Researcher: What surface does this nanobody cover on its target, a bacterial SWIM zinc finger family protein?

Modeller: A mostly helical face, where greasy side chains lie among charged and polar ones. Every structure and effect I describe is a model's prediction, plausible but not checked by experiment.

Researcher: The target is: MDLMTFIGKSSEANIGKAIREFSFRPPRVEIVEERENLVKAYVSTSEGGNFAVMLSEDTASCGCRDNFQKGEICKHILVLVFHLIKERNP

The starting binder is: QVQLVESGGGLVQAGASLRLSCAASGSISGILILSPGWYRQAPGKQRELVAAIGWLGGLTNYADSVKGRFTISRDRAKNMVYLQMNSLKPEDTAVYYCNFLYIEGGRMLDSWGQGTQVTVSS

A model of the two together, with the target as the first chain:
């Protein structure tokens, strides 16, 4: 799974929101399942909520409005992506 | 890796202003810059965050002690980060360090400058 692919599919606005959360307002990320081509997690940010996020090879989903209703790579997906990049190569 | 050079420090009187600059150099191609920032360290104290800015989106974060007096900004075209420091106080005396947090080659990394001295006399 190439985590940079999800960043490349994202809007500059959503990347900026994810940077704010990840860098300044530490999100809560709870990994529920992690396999070679699958990650399932719960993500909450400073705005609240506890969203189920899934990364599967080159697809991503989240229960938030930006993803579920608009199909965007939302800030919750991006926060999980940044978290995984940091954890895998400390 | 990204190399950083700070400039703009000096000795000033309380109430004065200074503008710090941080130049990022080296190959910036193929990296994703997340959040540059300024940190400071006074003698005998721990290094503390002063201000940070999201490279994309431009959202800022400030230490409470500098809110309303200091302004962080960046120029993405020139790979520059600035700290405008107004209404300086003796308590602001420290070595100021620039930091870039970034992703390169799938790894999250940070770089630090060597620092620039700011001294504020009463």

With residues numbered sequentially along each chain, what does the binder mutation G106L do?

Modeller: Predicted affinity is far lower. Gly106 in CDR3 only grazes the target's Ile85 and Asn89, and with leucine the model cannot place the binder reliably. The loop may need glycine's flexibility or small size.

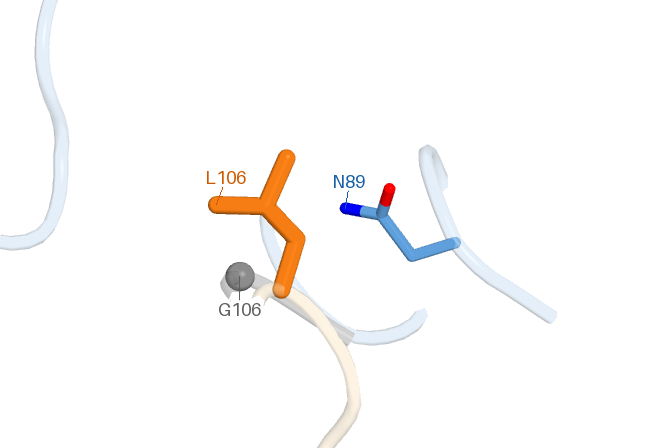
G106L near the target's Asn89, with the old side chain gray, the new one orange and target residues blue. These views use one predicted model apiece and draw its polar contacts as dashes; the text counts only contacts that most of the models share.

Researcher: And N61Y, in CDR2?

Modeller: It is predicted to be neutral. Asparagine and tyrosine both rest against the target's Phe24, so the ring finds no new partner. The starting design remains the parent, the design that each variant is built on and compared with.

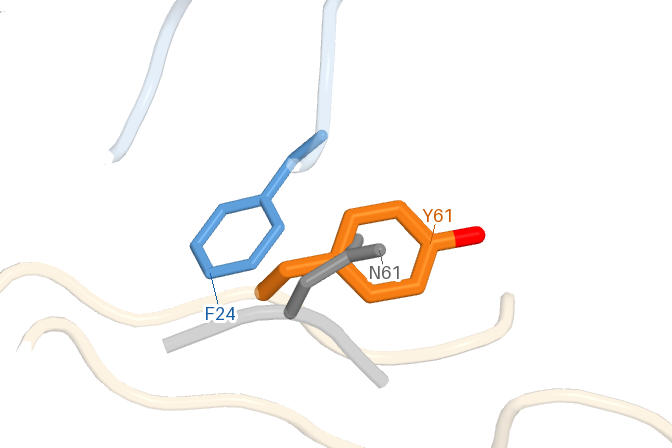
N61Y beside the target's Phe24.

Researcher: What about A52L, also in CDR2?

Modeller: That is predicted to be deleterious. Leucine meets the target's Phe24 as alanine does, but the binder's Ser35 loses its contact with that ring. The extra bulk probably displaces a neighbour.

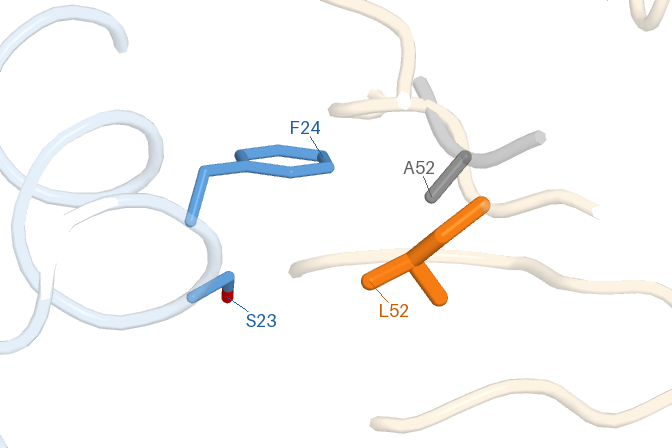
A52L with the target's Ser23 and Phe24.

Researcher: How does L56I fare?

Modeller: Predicted affinity is higher, and this variant becomes the parent. Both side chains lie against the target's Glu12 and Ile15, so the contacts don't explain the gain. Isoleucine branches closer to the backbone, which may suit this part of CDR2.

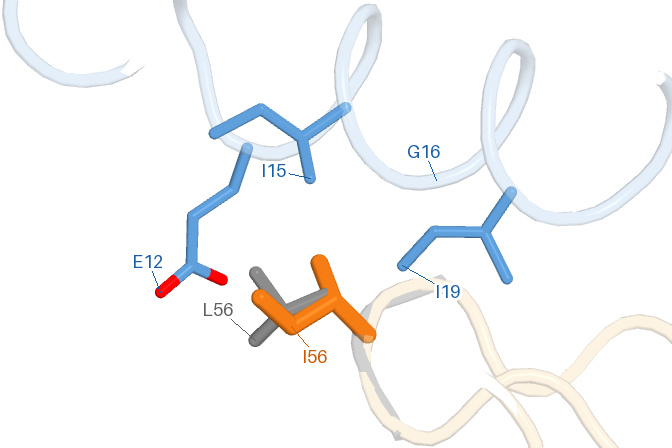
L56I with the target's Glu12, Ile15, Gly16 and Ile19.

Researcher: What does L59D do in the same loop?

Modeller: It is predicted to be beneficial, making L56I/L59D the parent. Leucine leans on the target's Arg20, while aspartate touches both Arg20 and Phe24. A negative charge plausibly suits the arginine better, although no salt bridge appears in this variant. The binder's Leu32 also reaches the target's Phe82, and its Ile56 shifts from Ile15 to Gly16.

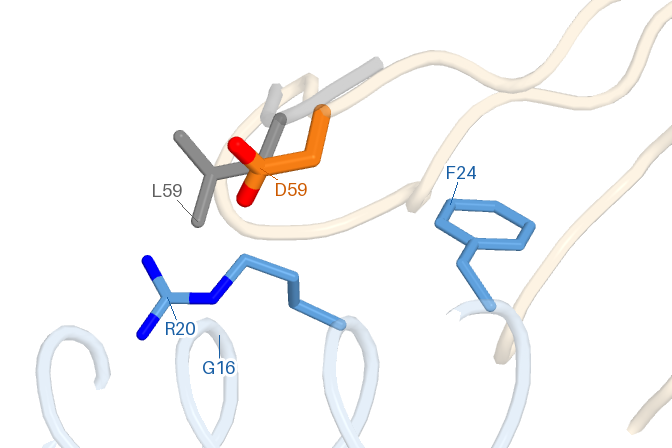
L59D with the target's Gly16, Arg20 and Phe24.

Researcher: And G54A?

Modeller: The mutation is predicted to be tolerated, with no gain, so the parent stays. Glycine in CDR2 only brushes the target's Ile19 and Phe24, and alanine's methyl sits against both. The binder's Asp59 loses Phe24, however, which may offset that.

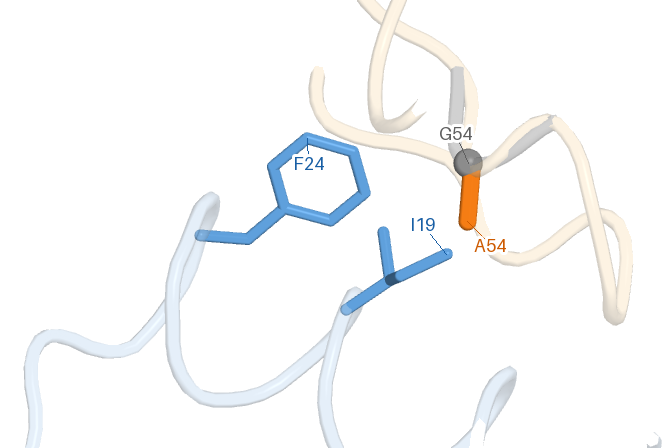
G54A with the target's Ile19 and Phe24.

Researcher: What about S35T, in CDR1?

Modeller: Predicted affinity is about the same, and serine stays. Threonine retains a hydroxyl, the hydrogen bond to the target's Ser23 and the contact with Phe24. Its added packing against Ser23 brings no evident benefit.

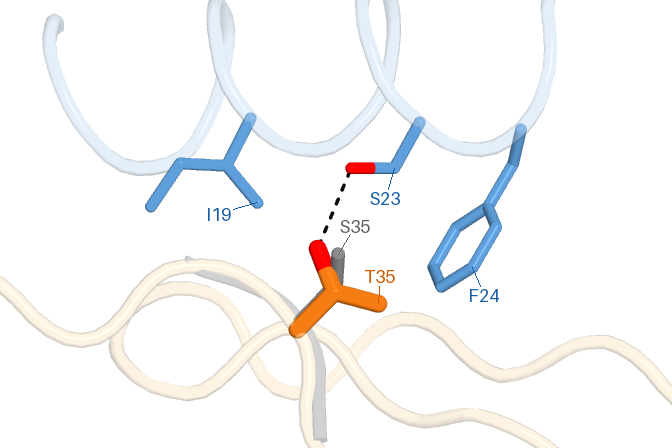
S35T with the target's Ile19, Ser23 and Phe24.

Researcher: How does G54Q compare with the parent?

Modeller: It is predicted to be severely damaging. Glutamine presses on the target's Ile19, Arg20 and Phe24, far more than glycine's light touch. Meanwhile the binder's Leu32 loses Phe82, its Ser35 loses Phe24 and its Ile56 loses Gly16. This space seems to admit a methyl, while a long polar side chain wedges the surfaces apart.

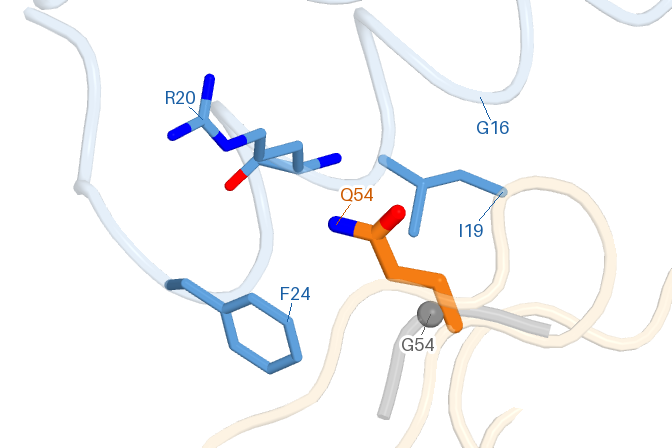
G54Q with the target's Gly16, Ile19, Arg20 and Phe24.

Researcher: And L32Q, in CDR1?

Modeller: Predicted affinity is much lower. Leucine nestles against the target's Ile7 and Phe82, whereas glutamine leaves the model with no dependable binding arrangement. An amide is probably costly to bury among side chains that cannot hydrogen bond to it.

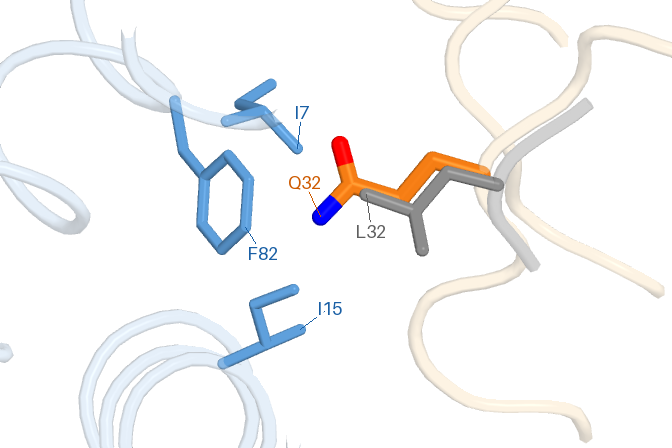
L32Q laid onto the parent's pose, with the target's Ile7, Ile15 and Phe82.

Researcher: What does A52L do on the L56I/L59D parent?

Modeller: Here it is predicted to be strongly deleterious. Again leucine keeps alanine's contact with the target's Phe24 while the binder's Ser35 loses its own. Seeing this on both parents supports the idea that room is limited.

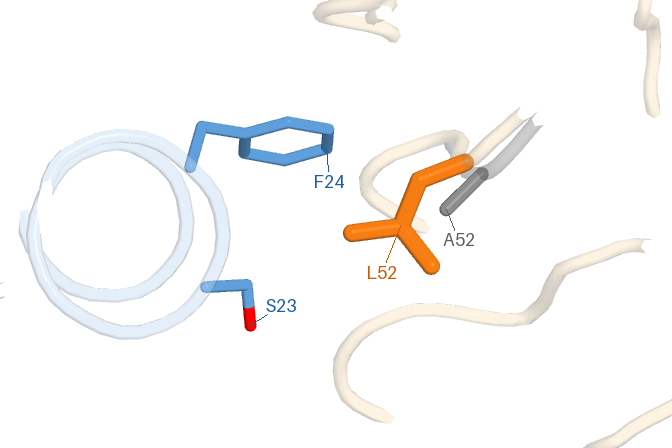
A52L on this parent, with the target's Ser23 and Phe24.

Researcher: What about G57V, in CDR2?

Modeller: Predicted affinity is lower. Valine sits against the target's Gly16, which glycine only skims. The binder's Leu32 gains Ile15 and its Ile56 gains Ile15 and Ile19, but its Leu34 loses Phe82. That loss, or strain from replacing a flexible glycine, may outweigh the additions.

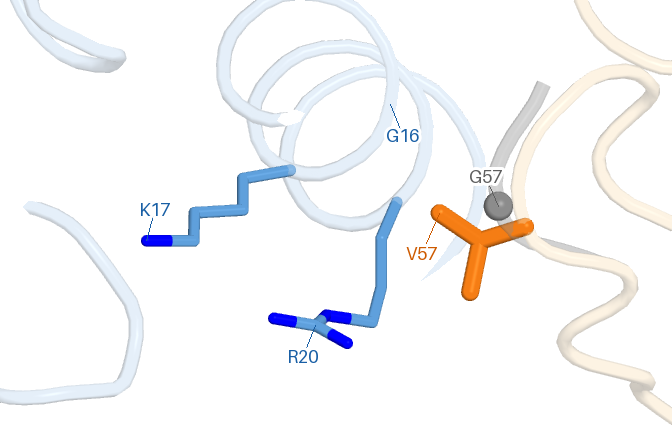
G57V with the target's Gly16, Lys17 and Arg20.

Researcher: And I53D?

Modeller: A large loss: it is predicted to be very damaging. Either side chain at this CDR2 position hardly reaches the target's Phe24. Yet the binder's Ser35 loses its hydrogen bond to Ser23, and a new salt bridge from the binder's Asp59 to the target's Arg25 does not compensate. Isoleucine may support the loop's shape in a way a charged residue cannot.

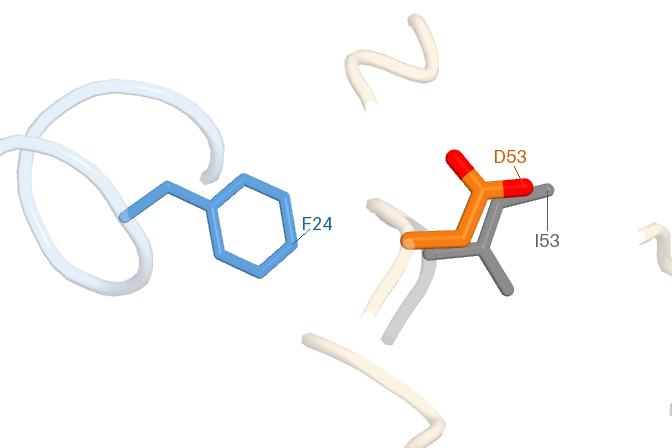
I53D near the target's Phe24.

Researcher: How does R107K fare, in CDR3?

Modeller: It is predicted to be neutral, so arginine stays. Arginine lies along the target's Asn89 and Pro90, and lysine keeps only Asn89. Contact with the very end of the chain seems to matter little.

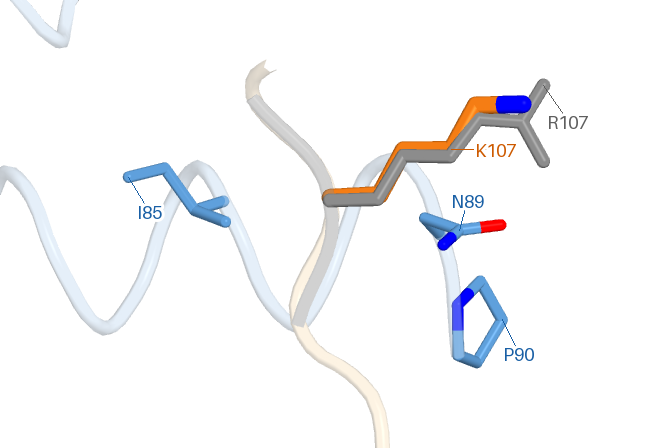
R107K with the target's Ile85, Asn89 and Pro90.

Researcher: What does L32F do?

Modeller: It is predicted to be advantageous, and joins the parent. Phenylalanine keeps leucine's contacts with the target's Ile7 and Phe82 and extends to Ile15 and Ile19. It probably fills a hydrophobic hollow more completely, which also fits glutamine's poor showing. Around it, the binder's Leu34 trades Ile19 for Phe22, its Ile56 returns from Gly16 to Ile15, and its Asp59 leaves Phe24.

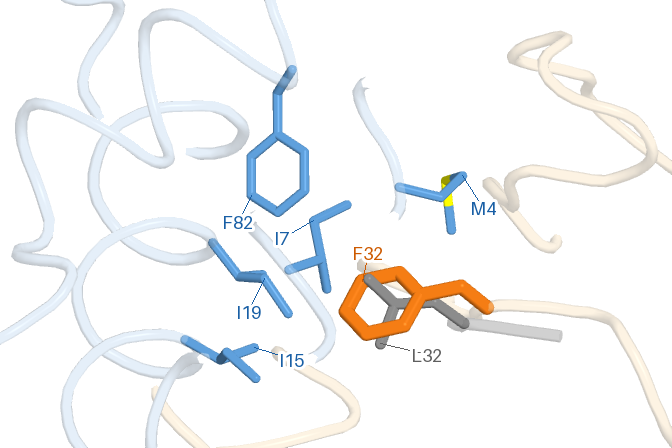
L32F with the target's Met4, Ile7, Ile15, Ile19 and Phe82.

Researcher: And G54A on this parent?

Modeller: Predicted affinity is again essentially unchanged, and glycine stays. Alanine firms up the faint contact with the target's Ile19 and Phe24, this time with no loss elsewhere. The methyl appears to fit but add little.

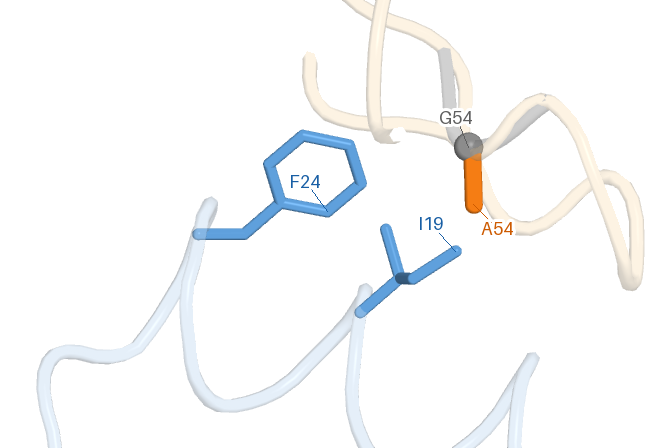
G54A on this parent, with the target's Ile19 and Phe24.

Researcher: What about G105S, in CDR3?

Modeller: It is predicted to be tolerated, without improving on the parent. Neither glycine nor serine touches the target consistently, so the hydroxyl has little to act on.

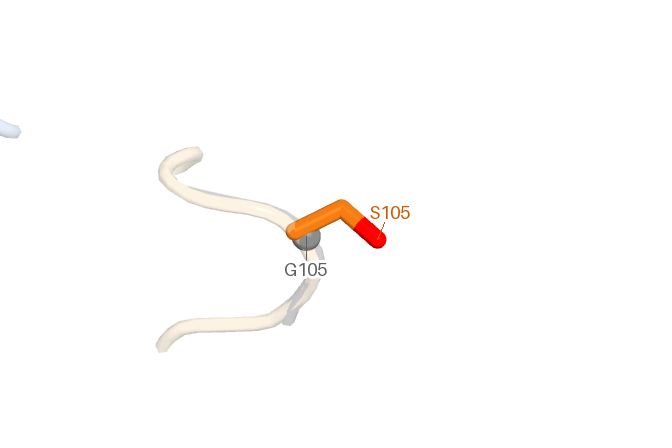
G105S, with no target residue close enough to draw.

Researcher: And L101N, in the same loop?

Modeller: That is predicted to be neutral and is not kept. Leucine only grazes the target's Ser23, and asparagine has no lasting contact, so little seems to be at stake.

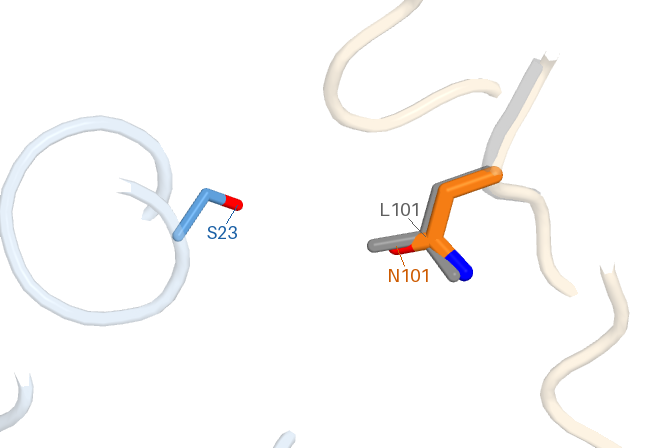
L101N near the target's Ser23.

Researcher: Which design is best overall?

Modeller: L32F/L56I/L59D, whose predicted affinity is far higher than the starting design's. Its interface is modelled with confidence, and here the binder's Asp59 does form a salt bridge with the target's Arg20.

Its sequence is: QVQLVESGGGLVQAGASLRLSCAASGSISGIFILSPGWYRQAPGKQRELVAAIGWIGGDTNYADSVKGRFTISRDRAKNMVYLQMNSLKPEDTAVYYCNFLYIEGGRMLDSWGQGTQVTVSS

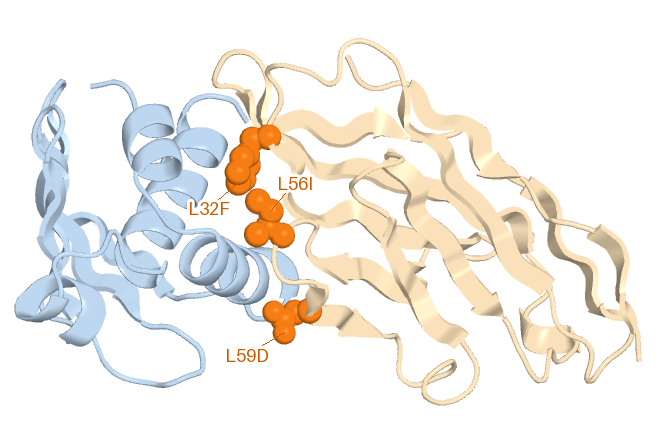
The whole final complex, with the target pale blue, the binder pale orange and the side chains changed by L32F/L56I/L59D as orange spheres.

Researcher: So what does this target want from a binder?

Modeller: The predictions favor hydrophobic packing with a few matched polar partners. Binder position 32 does best with phenylalanine, against the target's Ile7, Ile15, Ile19 and Phe82. Position 56 prefers isoleucine to leucine beside Glu12 and Ile15, and position 59 prefers aspartate beside Arg20. At position 35, serine or threonine supplies a hydroxyl for the target's Ser23.

The binder's Leu34, Ile103 and Met108 also cover the hydrophobic patch around the target's Phe82, and its framework Arg76 pairs with Glu12, though no variant tests these positions.

The predictions argue against bulk near the target's Phe24 at binder positions 52 and 54, favoring alanine at the first and glycine or alanine at the second. They also favor keeping the binder's Gly57, Gly106 and Ile53, although these hardly touch the target, and avoiding a polar side chain such as glutamine at position 32.